Researcher: A lone tryptophan lies among the glutamates of this mostly strand-built site, on a coenzyme Q-binding protein COQ10 START domain-containing protein from Dermatophilaceae. The binder is a nanobody, numbered sequentially rather than by an antibody scheme.

The target is: MAVTLIRIVGARPPAVWAAVCDFAAHAHAMPRTTIWCDAGAPGVDWRFVARRRVGPLRVDDTMRITYWSPLGEGDEPESGHFELVREGPQLAGWAQIAVEPGPTRSSTRLTWREEVTSARLPLLTRPRVLRRAADVATARFFDHAIDHFSAAARSIEAGR

The starting nanobody is: DVQLVESGGGSVQAGGSLRLSCAASGRTSDIFRVAWFRQAPGKEREFVVAINLLSGYTSYADSVKGRFTISVDNAKDTVYLQMNSLKPEDTAVYYCAAYLFARGRTKAEYYWGLGTQVTVSS

Predicted complex (target, then binder):
């Protein structure tokens, strides 16, 4: 089942977009995580990999951009939107991220919608306990990522 | 697939009002955003308004701000465009478009309605 998170961030949309799209910097929000990114700027088919240690396990989380509508372009230049899929090997799923003007001129509405499942061992991860453990680990990462994006965006806007 | 059917077009005098409907059927749970576009004879299709169905955020073209309002009835899978204070330059065929997010597919999908004519007389 997909989960939708909506947050009001106290920074303007360009700063939030810059923070969210700095995929390489996301590693700083998570212990024992390294990130590899494709060369060049993000866009459709651009990939990044988050390699994390979760307890005794190493989890590689490969993500590929499937939709890219950057802030400042198109018919709705005040909004940015991208989507990605998880290509495994351990995790599958998708995410949908939107950055839109918030209720005040100095705020942003950040929408994060996602569904994460196990990619490799469906029979072994069909028990709710095993799938739930994987979902919790991933949800904690997203909670940290959202908090990191918010702090980074506020820092960008303050000139740091 | 998603199918979109516009309705509510017609002829009206300048200063009048019309309400357009865009009824969606099919894979409507995947729709992320709905937009209205319009195309006048001899002109390119132009953006009018969009709504993000998850957040409720709306975006209007400058030419229609304050006169047009988009709204959603989730129970009927229908999006409405209330058009007030209509001007002759609003005369066009109005199209709705639905943006479906990829949900594990390789790319996002876009679907268009067939359009409804709006004519505003001086």

Modeller: Every structure and outcome here is computed, with each effect judged from a predicted interface and nothing measured in a lab. Each candidate is compared with the reference, the best design so far.

Researcher: What about binder mutations S29M and F101L? S29 in CDR1 has no lasting contact, while F101 in CDR3 rests on target E83, W94 and Q96.

Modeller: The candidate ranks lower and has no reliable pose. Leucine may cover that patch less well than an aromatic ring, though either mutation could be responsible.

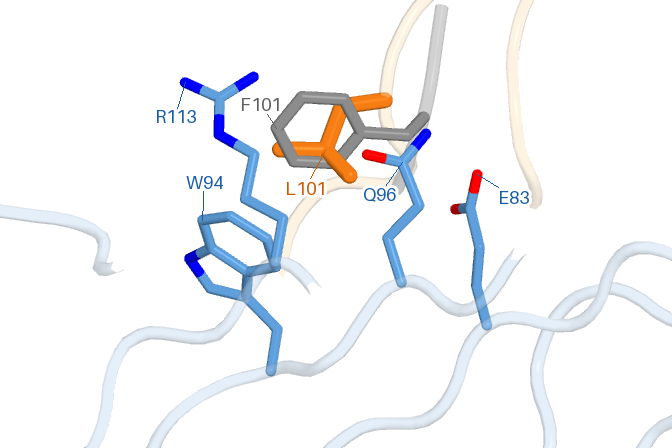
F101L near target E83, W94, Q96 and R113, with the old side chain gray, the new one orange and target residues blue. Each close-up shows one of several predicted models, with close polar atoms joined by dashes; the text follows the consensus of the predictions, so the two can differ.

Researcher: And A102F, R103H and T106V in CDR3? The A102 backbone hydrogen-bonds to target E83, R103 sits near the similarly charged target R113, and T106 grazes target R64 and T66.

Modeller: Binding is predicted to be weaker, and the nanobody cannot be placed confidently. Phenylalanine might crowd the backbone bond, but its effect is not isolated.

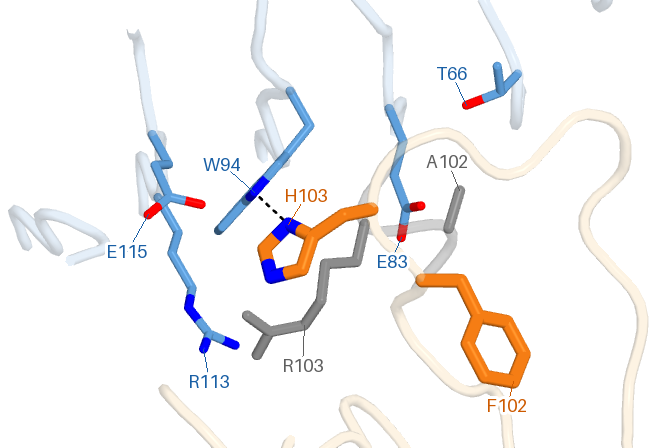
R103H and A102F near target T66, E83, W94 and R113.

Researcher: What does R103G do alone, removing that positive charge near target R113?

Modeller: It ranks about level, so the reference stays. Glycine only brushes target E83 and W94, and binder R33 loses its packing against target E76. Reduced repulsion may offset lost contact, or the arginine may simply matter little.

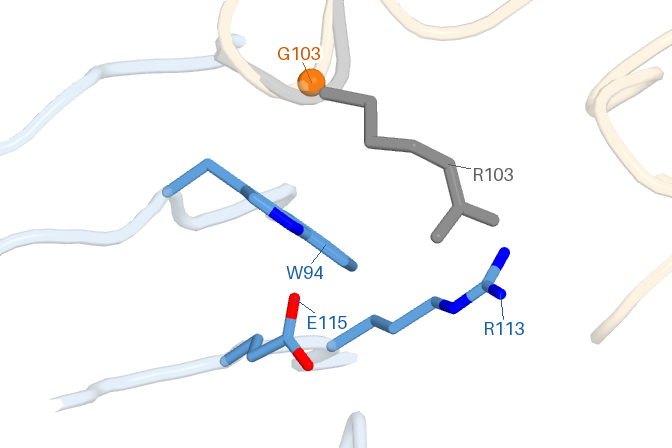
R103G near target W94, R113 and E115.

Researcher: How do Y57D, A102P and G104M fare? Y57 in CDR2 lies against target E100 and P101, A102 bonds to target E83, and G104 in CDR3 skims target V85.

Modeller: The calculation strongly disfavors them and gives no trustworthy pose. Aspartate would bring negative charge toward a glutamate, and proline has no backbone hydrogen to donate, so there are several plausible causes.

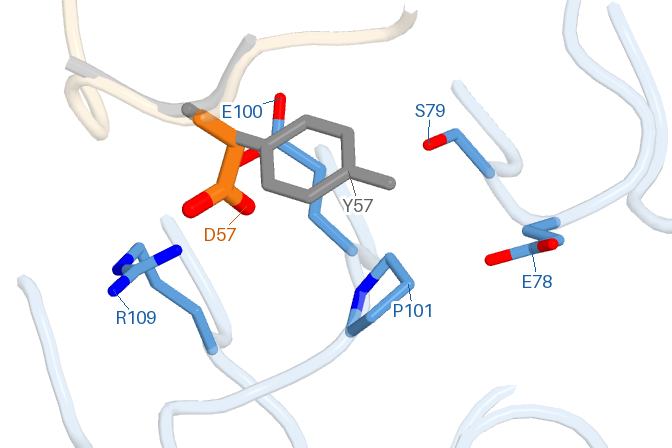
Y57D laid onto the reference pose, near target E78, E100 and P101.

Researcher: Consider R33K in CDR1, where the arginine lies against target E76 and forms a salt bridge with it.

Modeller: This candidate ranks higher and becomes the reference. Lysine keeps the bridge and hydrogen-bonds to target Y67. Binder F32, N52 and Y57 gain contacts with target E83, H81 and S79, respectively. Binder F101 and A102 let go of target E83, and binder R103 leaves target R113. The smaller cation probably lets the interface settle differently.

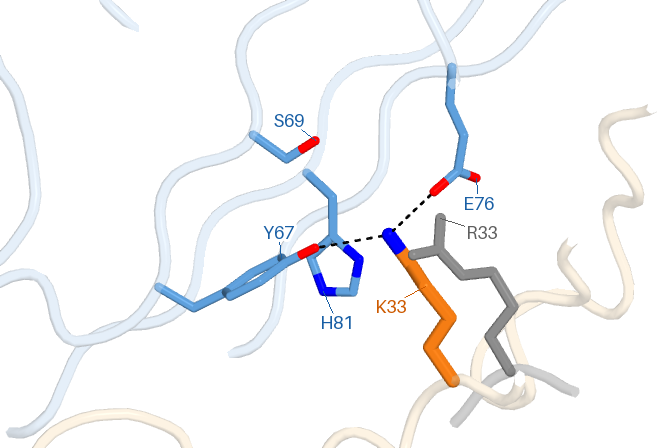
R33K near target Y67, E76 and H81.

Researcher: What of A108S with Y110R in CDR3? A108 shares a backbone hydrogen bond with target T66 and leans on target Y67, which Y110 hardly reaches.

Modeller: The pair is predicted to bind more tightly, and both are carried forward. Serine keeps alanine's contacts and adds hydrogen bonds to target E83 and the T66 backbone, while R110 has no steady partner. Binder Y57 loses target S79, and binder K107 loses a salt bridge to target D45. The new hydroxyl is a likely contributor, though neither mutation appears alone.

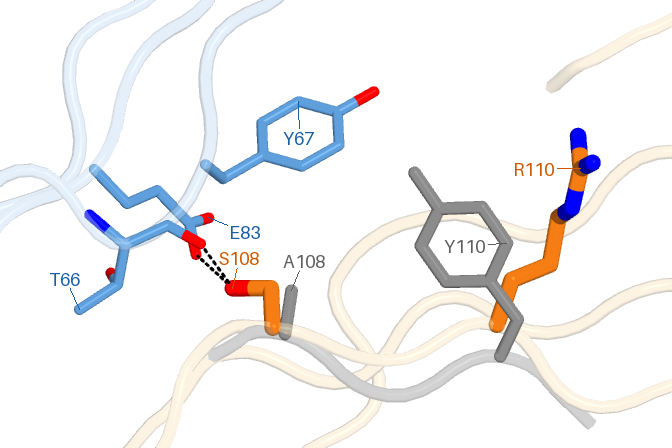
A108S and Y110R near target T66, Y67 and E83.

Researcher: Suppose K33R comes with A102G and K107P. K33 bonds to target Y67 and E76, while in CDR3, A102 now touches target T66 and K107 target V44.

Modeller: That ranks far lower, without a dependable pose. Restoring arginine undoes an earlier gain, and glycine and proline may also reshape the loop.

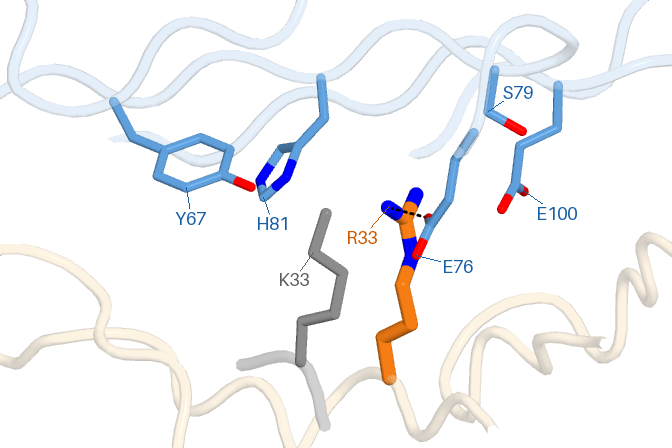
K33R near target Y67, E76 and H81.

Researcher: And F32W, L54I and K107P? F32 in CDR1 contacts target Y67, H81 and E83; L54 in CDR2 contacts target Q96, T111 and R113; K107 meets target V44.

Modeller: This is expected to be a stronger binder, and it becomes the reference. W32 lies on target H81 and Q96, I54 keeps target R113, and P107 has no regular contact. Binder F37, N52 and R103 gain packing against target D75, E100 and W94, respectively. The hydrogen bonds from binder K33 to target Y67 and binder N52 to target H81 go, as does binder S59's packing on target E76. The broader ring may suit the strand surface, but the credit cannot be divided. Proline at 107 is evidently tolerable in this setting.

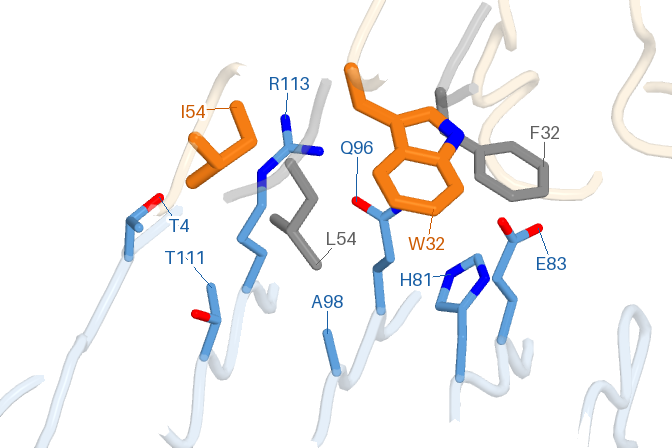
L54I and F32W near target H81, E83, Q96, T111 and R113.

Researcher: What happens with S55I, G104L and S108M? S55 in CDR2 hydrogen-bonds to target E100 and touches target R109, G104 skims target V85, and S108 hydrogen-bonds to target E83.

Modeller: Much weaker binding is predicted, with no convincing placement. Both serines give up hydroxyls that bond to glutamates, a plausible cost, and all the replacements add hydrophobic bulk.

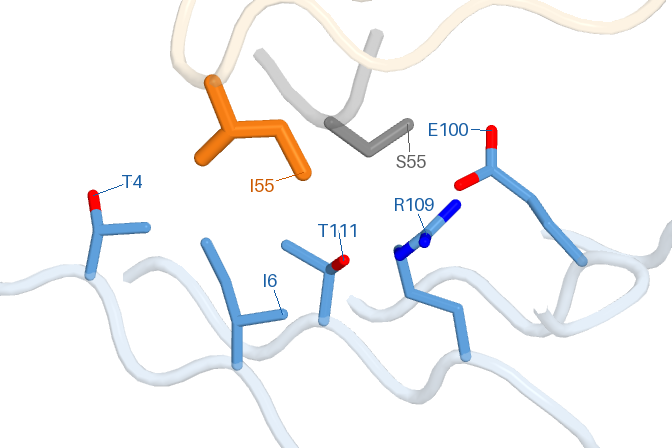
S55I near target I6, E100, R109 and T111.

Researcher: How about W32F with K33R, restoring both starting residues? W32 covers target H81 and Q96, and K33 pairs with target E76.

Modeller: The candidate is heavily disfavored. F32 reaches target H81 but not Q96. R33 still bridges to target E76, although binder S59 loses its hydrogen bond there. Keeping the charge is apparently not enough, and side-chain shape at one or both positions seems to matter.

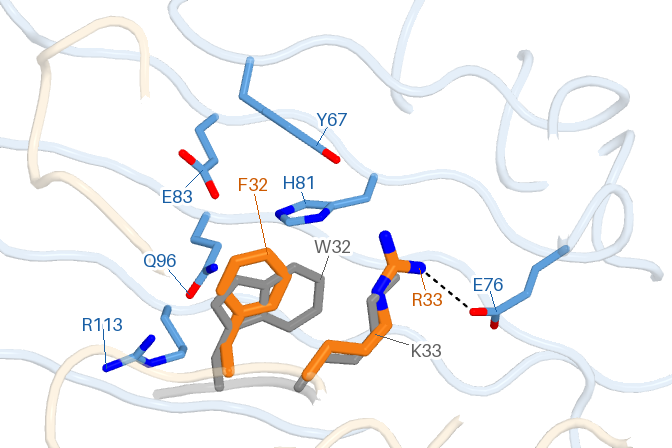
W32F and K33R near target Y67, E76, H81 and Q96.

Researcher: Take A50L and G104A. A50 in CDR2 only grazes target E76, as G104 does target V85.

Modeller: Together they rank far lower. L50 now presses against target E76, but binder F47 loses its packing there and binder S59 its hydrogen bond. A104 still scarcely meets target V85. Leucine may displace better partners of the glutamate, though losing glycine's flexibility could also hurt.

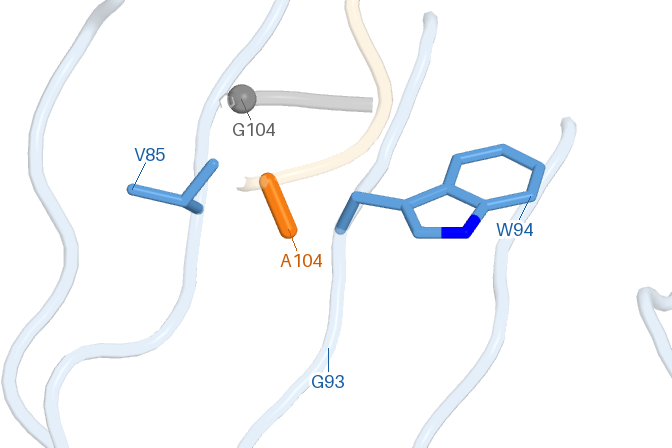
G104A near target V85, G93 and W94.

Researcher: What about S55T alone, at the serine that bonds to target E100 and sits against target R109?

Modeller: It is expected to be a much weaker binder, and its pose is uncertain. Threonine retains a hydroxyl, so the added methyl is the likely problem. A tight space that excludes branched side chains would also fit the candidate containing S55I.

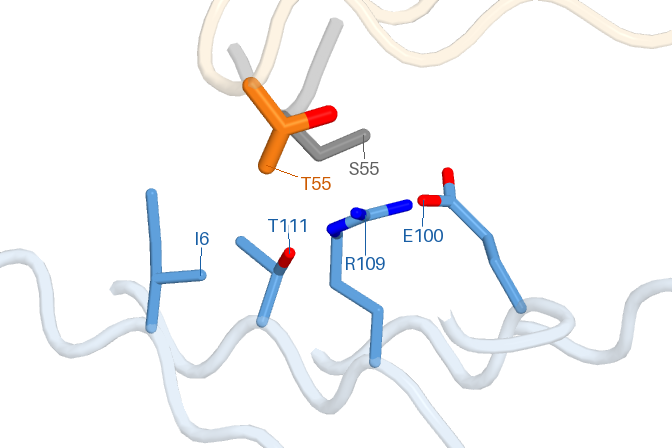
S55T near target I6, E100, R109 and T111.

Researcher: And E109Q, at a CDR3 glutamate with no consistent target contact?

Modeller: The ranking is essentially unchanged, and the reference stays. Glutamine finds no partner either, while binder S59 trades its hydrogen bond to target E76 for packing. The charge at 109 appears to matter little.

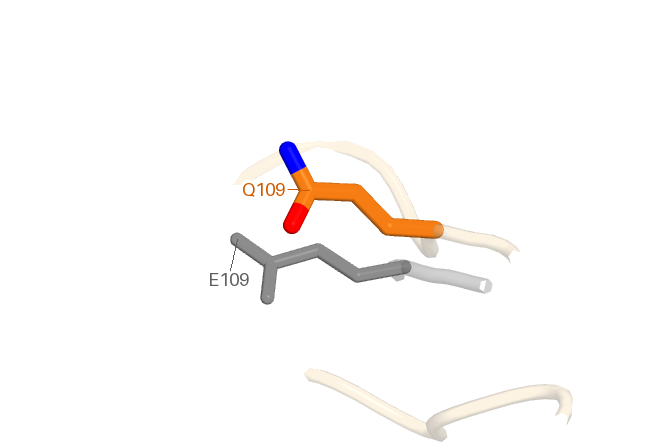
E109Q, with no target residue close enough to draw.

Researcher: What does K33N do, given the lysine's salt bridge to target E76?

Modeller: It is predicted to bind far more weakly, and no reliable pose emerges. Asparagine is shorter and neutral, so it cannot form that bridge. Alongside the arginine candidates, this suggests a need for positive charge and reach, with lysine fitting best.

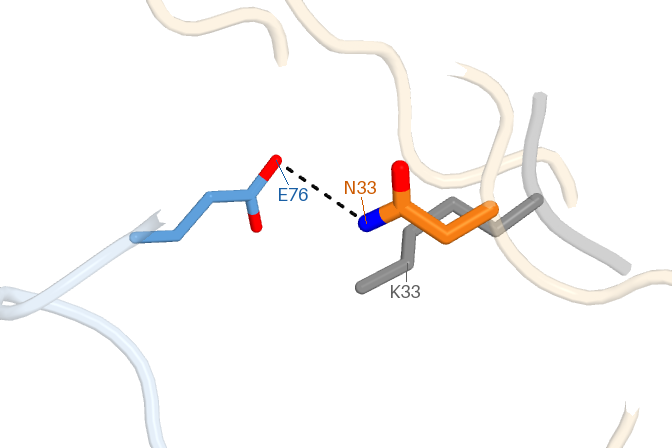
K33N near target E76.

Researcher: How do Y57V, F101N and S108A compare? Y57 hydrogen-bonds to target E78 and lies on target E100 and P101. F101 covers target E83, W94 and Q96, and S108 bonds to target E83.

Modeller: They rank much lower, leaving the binding geometry unresolved. Removing the aromatic rings and hydroxyls probably costs both packing and hydrogen bonds, but each mutation's share is unknown.

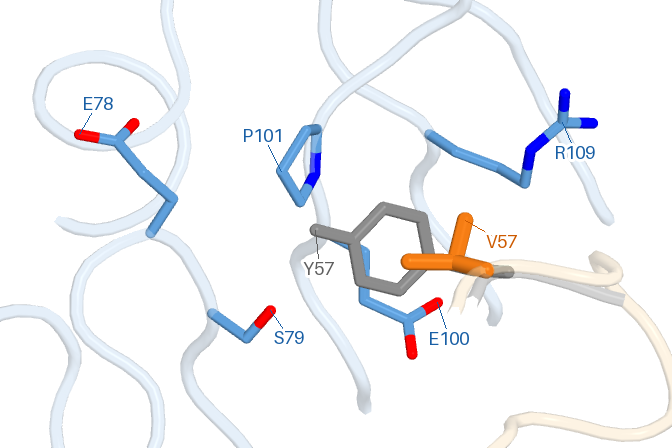
Y57V near target E78, E100 and P101.

Researcher: Which design comes out best overall?

Modeller: The one carrying F32W, R33K, L54I, K107P, A108S and Y110R. It ranks far higher than the start, and its interface is predicted with confidence.

Its sequence is: DVQLVESGGGSVQAGGSLRLSCAASGRTSDIWKVAWFRQAPGKEREFVVAINLISGYTSYADSVKGRFTISVDNAKDTVYLQMNSLKPEDTAVYYCAAYLFARGRTPSERYWGLGTQVTVSS

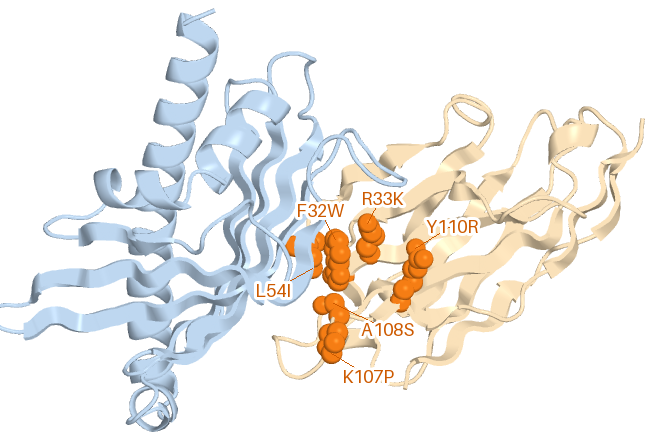
The whole final complex, with the target pale blue, the binder pale orange and side chains that differ from the start as orange spheres.

Researcher: So what does this target want from a binder?

Modeller: The predictions favor well-fitted partners for its glutamates. The clearest evidence supports lysine at binder position 33, facing target E76, and a small serine at 55, facing target E100. Binder N52, S59 and S108 add hydrogen bonds to target E100, E76 and E83, respectively.

They also favor aromatic packing, though that evidence comes from combined mutations: binder W32 on target H81 and Q96, Y57 on target E100 and P101, and F101 on target E83, W94 and Q96. The binder's framework F37 and F47 rest against the target loop bearing D75 and E76.

The charges at binder 103 and 109 seem dispensable. The calculation argues against a short neutral residue at 33 or branching at 55 and, less certainly, against bulk at 50 or 104 and stripping away the interface's rings and hydroxyls.